Ranking antibody variants against a Gcp-like domain-containing protein

The target is a Gcp-like domain-containing protein from the Microgenomates group: MRLYIDTSDAEKVEVVLKKDSQEIDTKVAKNRYGSQVLLYLITDLLKMNTLEFRDLKEIEVNTGPGSFTGLRVGVSVANALGLALNILVNGKKQEVNLRYT

The starting Fv, with heavy (HC) and light (LC) chains each numbered sequentially: VH: EVQLVESGGGLVQPGGSLRLSCAASGFTVSLYKMNWVRQAPGKGLEWVGEIKASFAGSTTHYAESVKGRFTISRDDSKNSLYLQMNSLKTEDTAVYYCARLGNVRVSYGGGRQYTHPWGQGTTVTVSS VL: DIVMTQTPLSLSVTPGQPASISCKSSQSLDGIYGVNSLNWVLQKPGQSPQRLIYEWYYRDSGVPDRFSGSGSGTDFTLKISRVEAEDVGVYYCMQYDNPPTFGQGTKLEIK

A model of the two together, with the target as the first chain:
Amino acid sequence: MRLYIDTSDAEKVEVVLKKDSQEIDTKVAKNRYGSQVLLYLITDLLKMNTLEFRDLKEIEVNTGPGSFTGLRVGVSVANALGLALNILVNGKKQEVNLRYT
Amino acid sequence: EVQLVESGGGLVQPGGSLRLSCAASGFTVSLYKMNWVRQAPGKGLEWVGEIKASFAGSTTHYAESVKGRFTISRDDSKNSLYLQMNSLKTEDTAVYYCARLGNVRVSYGGGRQYTHPWGQGTTVTVSS
Amino acid sequence: DIVMTQTPLSLSVTPGQPASISCKSSQSLDGIYGVNSLNWVLQKPGQSPQRLIYEWYYRDSGVPDRFSGSGSGTDFTLKISRVEAEDVGVYYCMQYDNPPTFGQGTKLEIK
């Protein structure tokens, strides 16, 4: 399973569960800033699909362009998950960085 | 391109049994949670039950009104969903739909589209 | 189970006028699953249900922009800015998690 995190839009936060190339499920939130609320959204998506964080094999995150505040939250959460789960983020073992617009 | 087609409805007496089918096309049914929803004549929509994706153990859950009488199953080789209805009651008279209720997007290779397919429904009448 | 309560249950609207449908959930949809799993569904006469709004806010593909969804927590609204004859049918709110539940439906008619 792979998790895609997109916090680039100032209006919404999007998390997508994928299996290989297939999008399995999506959760979306409006006006979201903050790592705890994003983690709650990810937890909810996983529970809805009878999955745990340990079932994730890779994290994908939108690094930009987009909302600076939103992107910081998304990238920070993605890097923290990559470290905690010992999995790749955007195909890398190193932390990913923001792309500034 | 994404389509669900129900079949197997008909007239049955109280206490009887009936098996509904739902043929899926345009997506692999085993990757998604699938649902049965019914609508009694002149009434609103009522969720009947679900079967979870294969990676989630294909577990099933049912509305209390049908628990113990109805069974949902899936045949991956036919890309099809089934509803086995036993011990039917007059209250089970309805149009039965299969549906994928979650939020699913088509990948970037074909552009982005959200799909939320419902079948056309099949009518079950339970009457003496 | 999460109970979904719609008001009004029936609307009669002059073409070109706005319409508004309220949906209340018995529990906060934000608190249990993190994010609103609330959808709006239309069943036109003689047709199967079709989704209009997903995740309380976003229009499905092909849905006219005169339809809009809003709300949070337990309170959600579907608005039609200018009702047209083709908008007739029964509108349902639904939440699609554990187990999926529907509102009672709101029948929209043209005066």

All structures and binding outcomes here are predictions, with no laboratory measurement behind them.

The first trial combines HC A56Y and HC N103E, and it severely underperforms the starting parent in silico. In the parent, HC Ala56 grazes target Asn49 and Thr50, while HC Asn103 in CDR-H3 hydrogen-bonds to target Thr26, backbone to backbone. The variant cannot be placed reliably, so its contacts are unknown. Tyrosine may be too bulky, or glutamate may be repelled by nearby target Asp25. Both mutations are dropped.

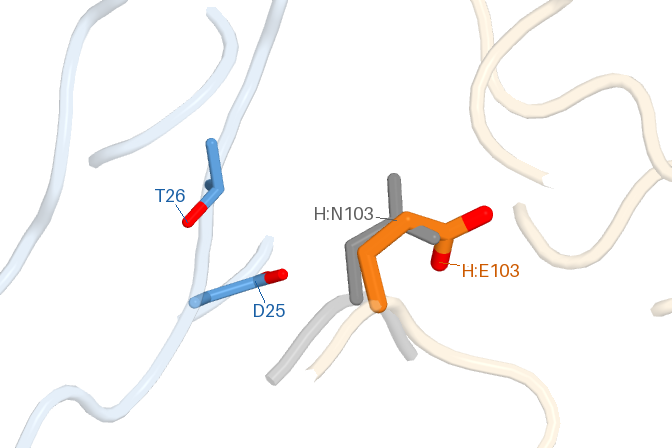
HC N103E overlaid on the parent's pose, with the old side chain gray, the new one orange, and target Asp25 and Thr26 blue. Here and below, any dashes link polar atoms that lie close in one sampled model; the text goes by what most predictions agree on, which may be fewer bonds.

Trial 2, LC S37D, ranks level with the parent. The serine in CDR-L1 hydrogen-bonds to target Lys27. Aspartate turns this into a salt bridge and rests against target Met48, but it also sits close to target Asp44. Attraction and repulsion plausibly cancel on this patch of mixed charge, and serine stays.

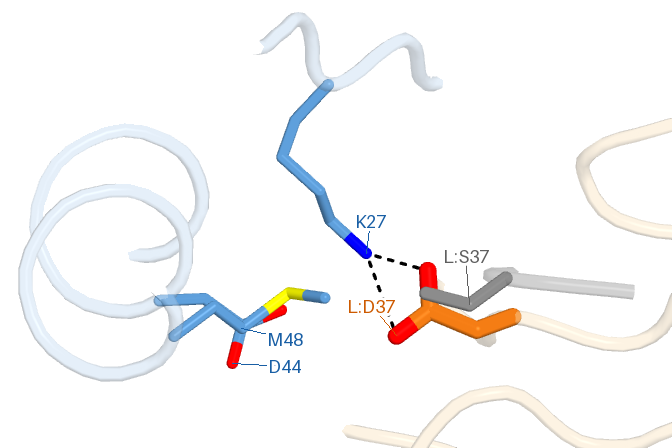
LC S37D with target Lys27, Asp44 and Met48.

With HC F55L and LC G31A, trial 3 underperforms by a wide margin in silico. HC Phe55 in CDR-H2 lies against a hydrophobic cluster of target Met1, Ile24 and Leu51, whereas LC Gly31 only brushes target Tyr40. No dependable binding geometry emerges for the variant. Leucine might cover the cluster less fully, or alanine might restrict a loop that needs glycine's flexibility. Neither is kept.

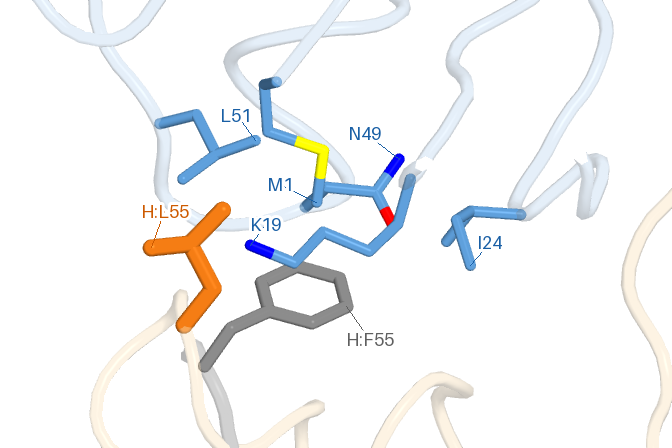
HC F55L with target Met1, Lys19, Ile24, Asn49 and Leu51.

Trial 4 pairs HC R105L with LC D97Q and roughly matches the parent. Leucine gives up the salt bridges from HC Arg105 to target Glu14 and Glu23, and glutamine loses the faint touch of LC Asp97 on target Met48. Elsewhere, HC Thr28 and HC Tyr32 gain hydrogen bonds to target Gln22, and LC Tyr54 meets target Val28, which may compensate. The parent is unchanged.

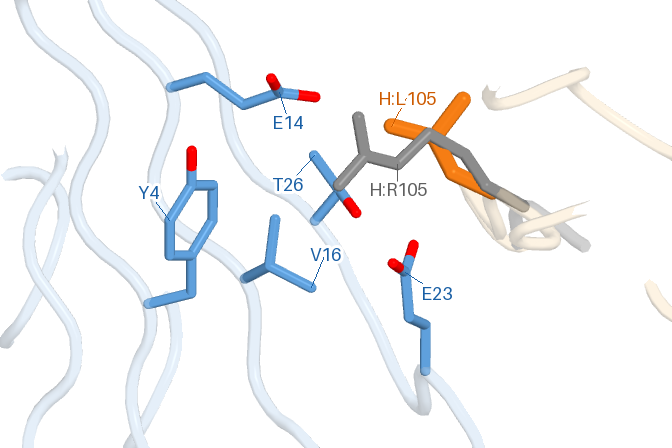
HC R105L with target Tyr4, Glu14, Val16, Glu23 and Thr26.

In trial 5, LC D97R alone outperforms the parent in silico. Where the CDR-L3 aspartate hardly reached target Met48, arginine lies against it and forms a salt bridge with Asp44 on the same helix. HC Tyr32 also gains a hydrogen bond to target Gln22. Length and positive charge together seem to suit this spot despite nearby target Lys27, consistent with glutamine finding no lasting contact here. This variant becomes the parent.

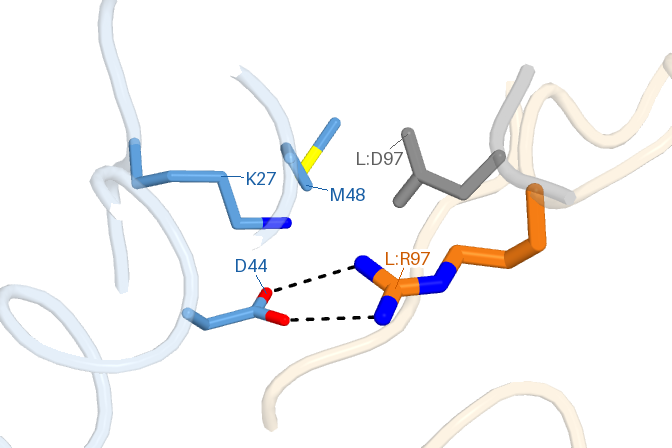
LC D97R with target Lys27, Asp44 and Met48.

LC I32P, in trial 6, makes no appreciable difference. Proline sits against target Tyr40 as isoleucine does, suggesting that either nonpolar side chain can serve beside this ring. HC Arg105 loses its packing against target Glu23 at no evident cost. Isoleucine is retained.

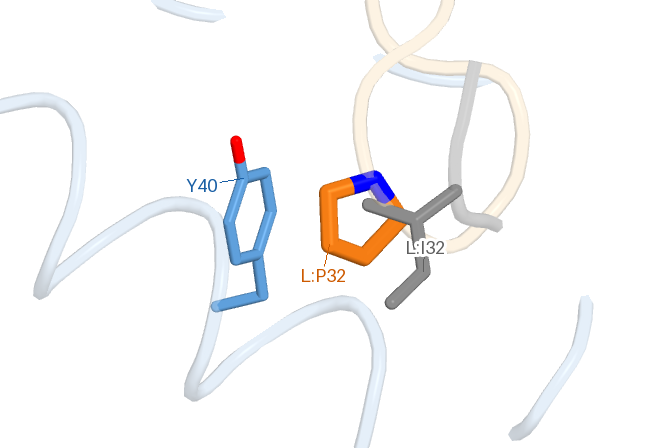
LC I32P with target Tyr40.

Trial 7 introduces HC R105S and comes out on a par with the parent. Arginine's packing and salt bridges with target Glu14 and Glu23 give way to a serine hydrogen bond to Glu23, while the HC Thr28 backbone gains one to target Gln22. The bridges may add little overall, since charged groups pay to shed water when they pair. Serine is not carried forward.

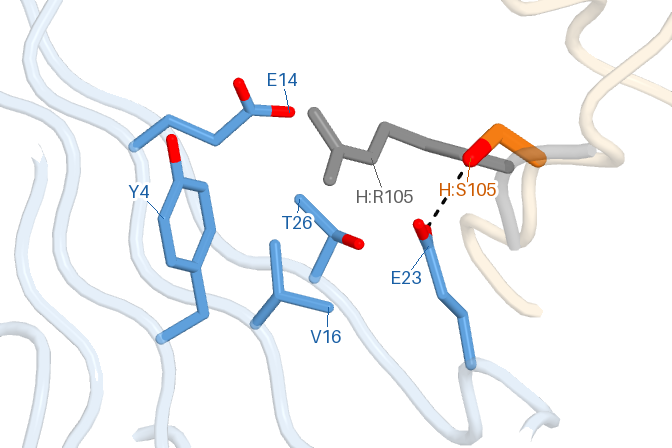
HC R105S with target Tyr4, Glu14, Val16, Glu23 and Thr26.

HC A56W and HC N103Q come together in trial 8, which greatly underperforms in silico. The parent's HC Asn103 nestles against target Thr26 and makes backbone-mediated hydrogen bonds with Asp25 and Thr26 of that strand. HC Ala56 skims target Asn49 and Thr50. The variant's placement is too uncertain to interpret. As in the first trial, a large ring at HC 56 accompanies a longer side chain at HC 103, so either could disturb the fit. Both are discarded.

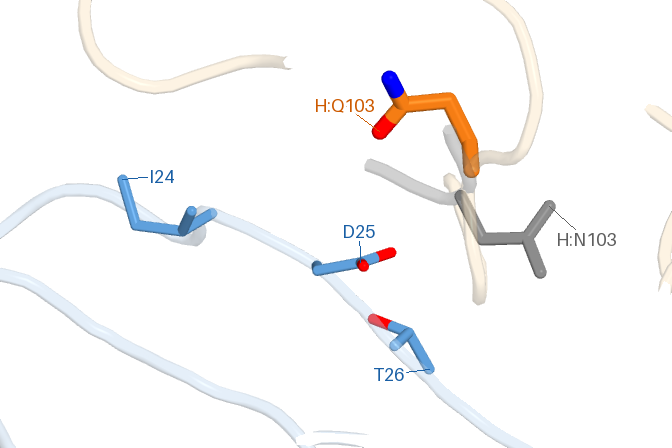
HC N103Q overlaid on the parent's pose, with target Ile24, Asp25 and Thr26.

Trial 9 makes LC Y58F and LC Y96R, and the pair outperforms the parent in silico. In CDR-L2, phenylalanine loses tyrosine's hydrogen bond to the target Ala29 backbone, but extends its packing from target Lys12 and Val28 to Ala29 and Lys30. In CDR-L3, arginine preserves the contact with target Met48 while adding a salt bridge to target Asp25 and a hydrogen bond to the target Thr26 backbone. Meanwhile, HC Leu31, HC Tyr32 and LC Ile32 loosen from target Ile24, Gln22 and Tyr40, respectively. Broader packing, the new charge pair or both could explain the gain, and both mutations enter the parent.

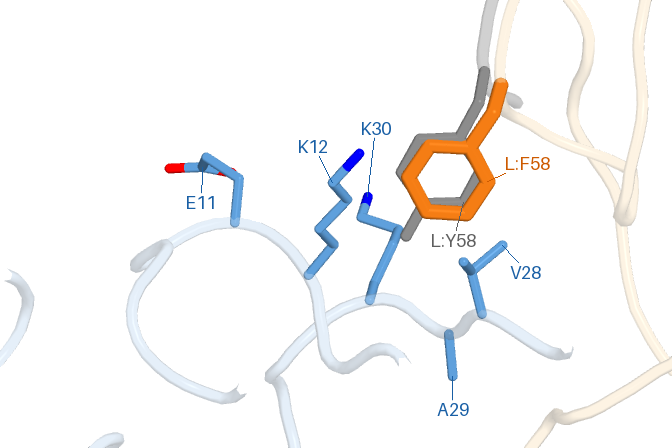
LC Y58F with target Glu11, Lys12, Val28, Ala29 and Lys30.

Trial 10 repeats LC I32P in this new background, and the ranking hardly moves. Isoleucine now only grazes target Tyr40, and proline restores closer packing. That contact apparently carries little weight, and the parent stands.

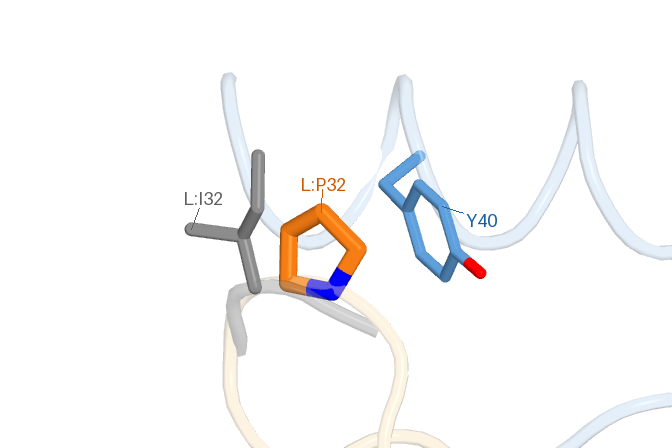
LC I32P beside target Tyr40.

Combining HC R112Y with LC P99Y in trial 11 gives a near tie. HC Tyr112 trades arginine's salt bridge with target Glu23 for a faint touch, and neither residue at LC 99 engages the target consistently. Among other shifts, HC Lys33 gains a hydrogen bond to the target Met48 backbone as LC Arg96 loses its own to target Thr26. These changes may balance, and neither mutation is adopted.

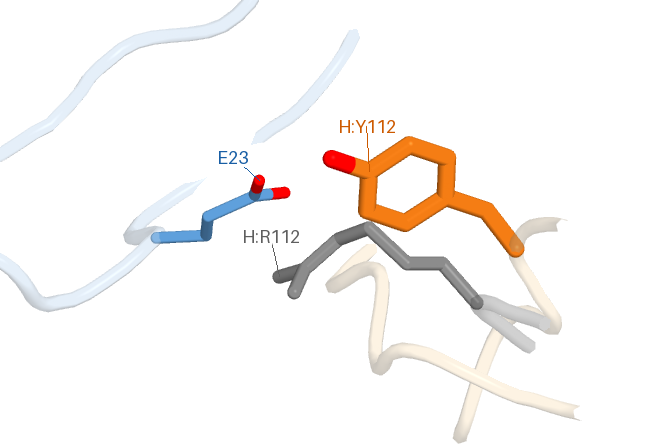
HC R112Y with target Glu23.

Trial 12, HC S54K, performs much like the parent. Neither serine nor lysine holds a contact with the target from this CDR-H2 position, which probably explains the indifference. Target Lys19 exchanges its contact with HC Leu31 for one with HC Phe55. Serine remains.

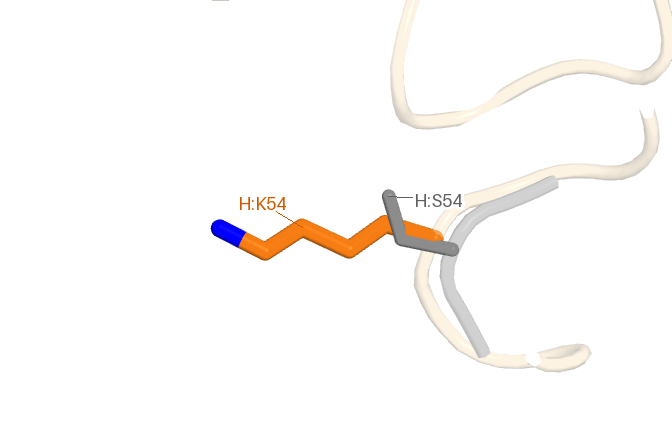
HC S54K, with no target residue near enough to be drawn.

For HC G102S in trial 13, the computed result is essentially unchanged. Glycine in CDR-H3 scarcely meets target Asp25, while serine rests against it. There seems to be room for a side chain but little reward for adding one, so the parent keeps glycine.

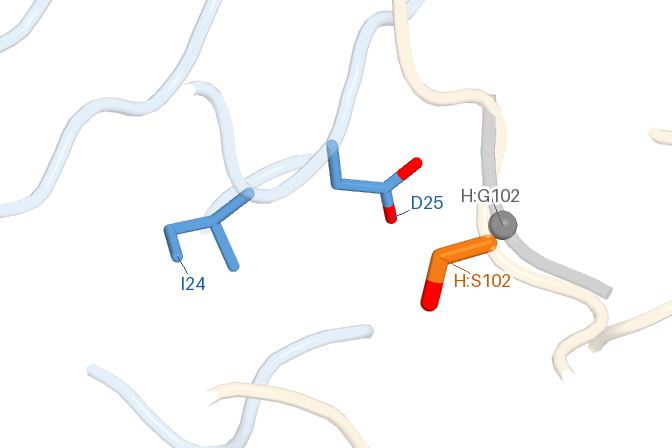
HC G102S with target Ile24 and Asp25.

Trial 14 joins HC Y114F with LC W56Y and outperforms the parent in silico. HC Phe114 stays against target Thr26 but lacks tyrosine's hydrogen bond to target Glu14. LC Tyr56 touches target Lys30 more lightly than tryptophan did, and HC Arg105 now lies near the like charge of target Lys12. These contacts do not explain the improvement, and neither mutation is tested alone. Both are carried forward.

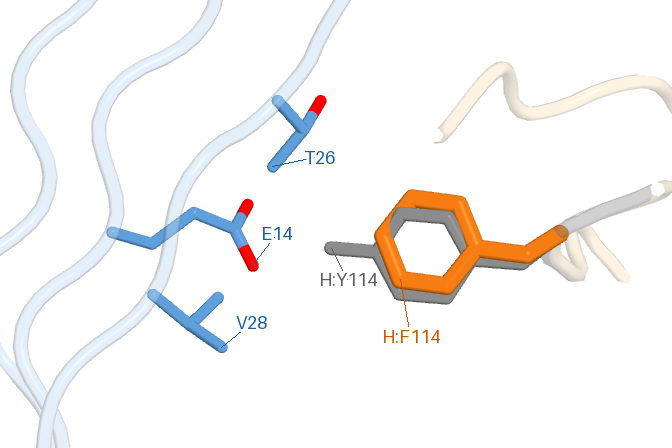
HC Y114F with target Glu14, Thr26 and Val28.

HC R105Y and the reversion LC R96Y make up trial 15, which underperforms in silico. HC Tyr105 loses the salt bridges to target Glu14 and Glu23, although HC Arg112 picks up Glu14. LC Tyr96 still lies against target Met48 but forfeits the links to target Asp25 and Thr26. HC Leu31 and HC Phe114 also lose packing. Earlier tolerance of leucine and serine at HC 105 raises suspicion about the LC reversion, but a bulky tyrosine could carry its own cost. The parent keeps both arginines.

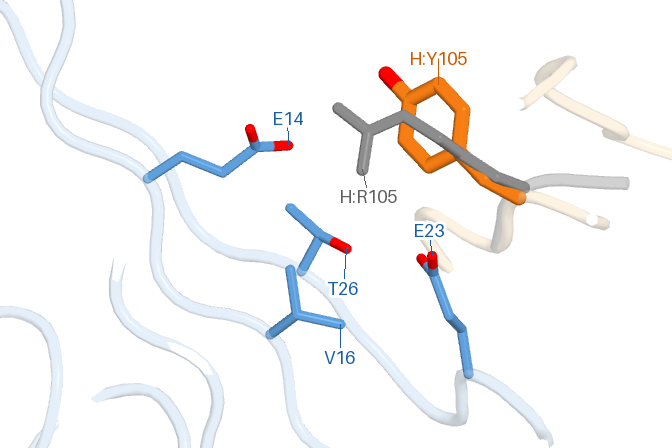
HC R105Y with target Glu14, Val16, Glu23 and Thr26.

In trial 16, HC G102Q is about even with the parent. Unlike glycine, glutamine settles against target Asp25 and reaches target Asn49 with a hydrogen bond. HC Val104 replaces HC Arg105 in packing against target Glu23. As with serine, added contact here brings no predicted benefit, perhaps because it only repays the cost of ordering and desolvating a polar side chain. Glycine stays.

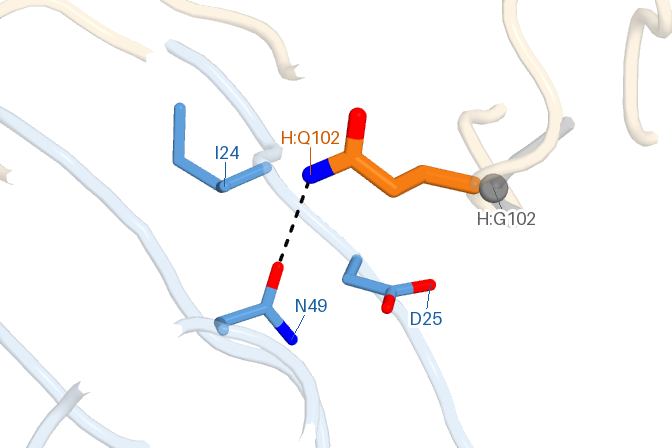
HC G102Q with target Ile24, Asp25 and Asn49.

The best design overall is the trial 14 variant, carrying HC Y114F and LC W56Y, Y58F, Y96R and D97R. It far outperforms the starting Fv in silico, and its interface is confidently predicted.

Its sequence is: VH: EVQLVESGGGLVQPGGSLRLSCAASGFTVSLYKMNWVRQAPGKGLEWVGEIKASFAGSTTHYAESVKGRFTISRDDSKNSLYLQMNSLKTEDTAVYYCARLGNVRVSYGGGRQFTHPWGQGTTVTVSS VL: DIVMTQTPLSLSVTPGQPASISCKSSQSLDGIYGVNSLNWVLQKPGQSPQRLIYEYYFRDSGVPDRFSGSGSGTDFTLKISRVEAEDVGVYYCMQRRNPPTFGQGTKLEIK

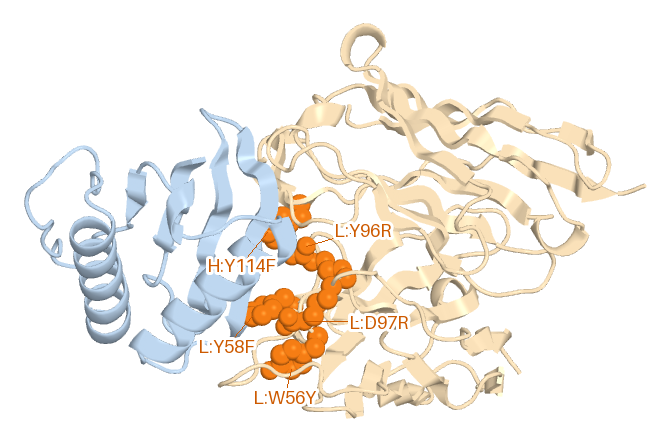
The whole final complex, with the target pale blue, the binder pale orange and side chains that differ from the start as orange spheres.

The predictions favor a binder that engages both the target strand around Asp25 and Thr26 and the helix bearing Asp44 and Met48. The clearest preference is for arginine at LC 97, long enough to pair with target Asp44 and the only improvement isolated as a single mutation. Arginine at LC 96, facing target Asp25, is favored together with phenylalanine at LC 58, over target Val28 to Lys30. The aromatic pair HC Phe114 and LC Tyr56 is also preferred, for unclear reasons.

The models further favor keeping HC Asn103 against the strand and HC Phe55 on target Met1, Ile24 and Leu51, with small residues at HC 56 and LC 31. This evidence comes from paired mutations: avoid enlarging HC 56 while lengthening HC 103, combining HC F55L with LC G31A, or placing tyrosines at both HC 105 and LC 96. Little predicted affinity comes from the substitutions tried at HC 54, HC 102 or LC 32, or from an acid at LC 37, where a salt bridge to target Lys27 also brings it close to target Asp44.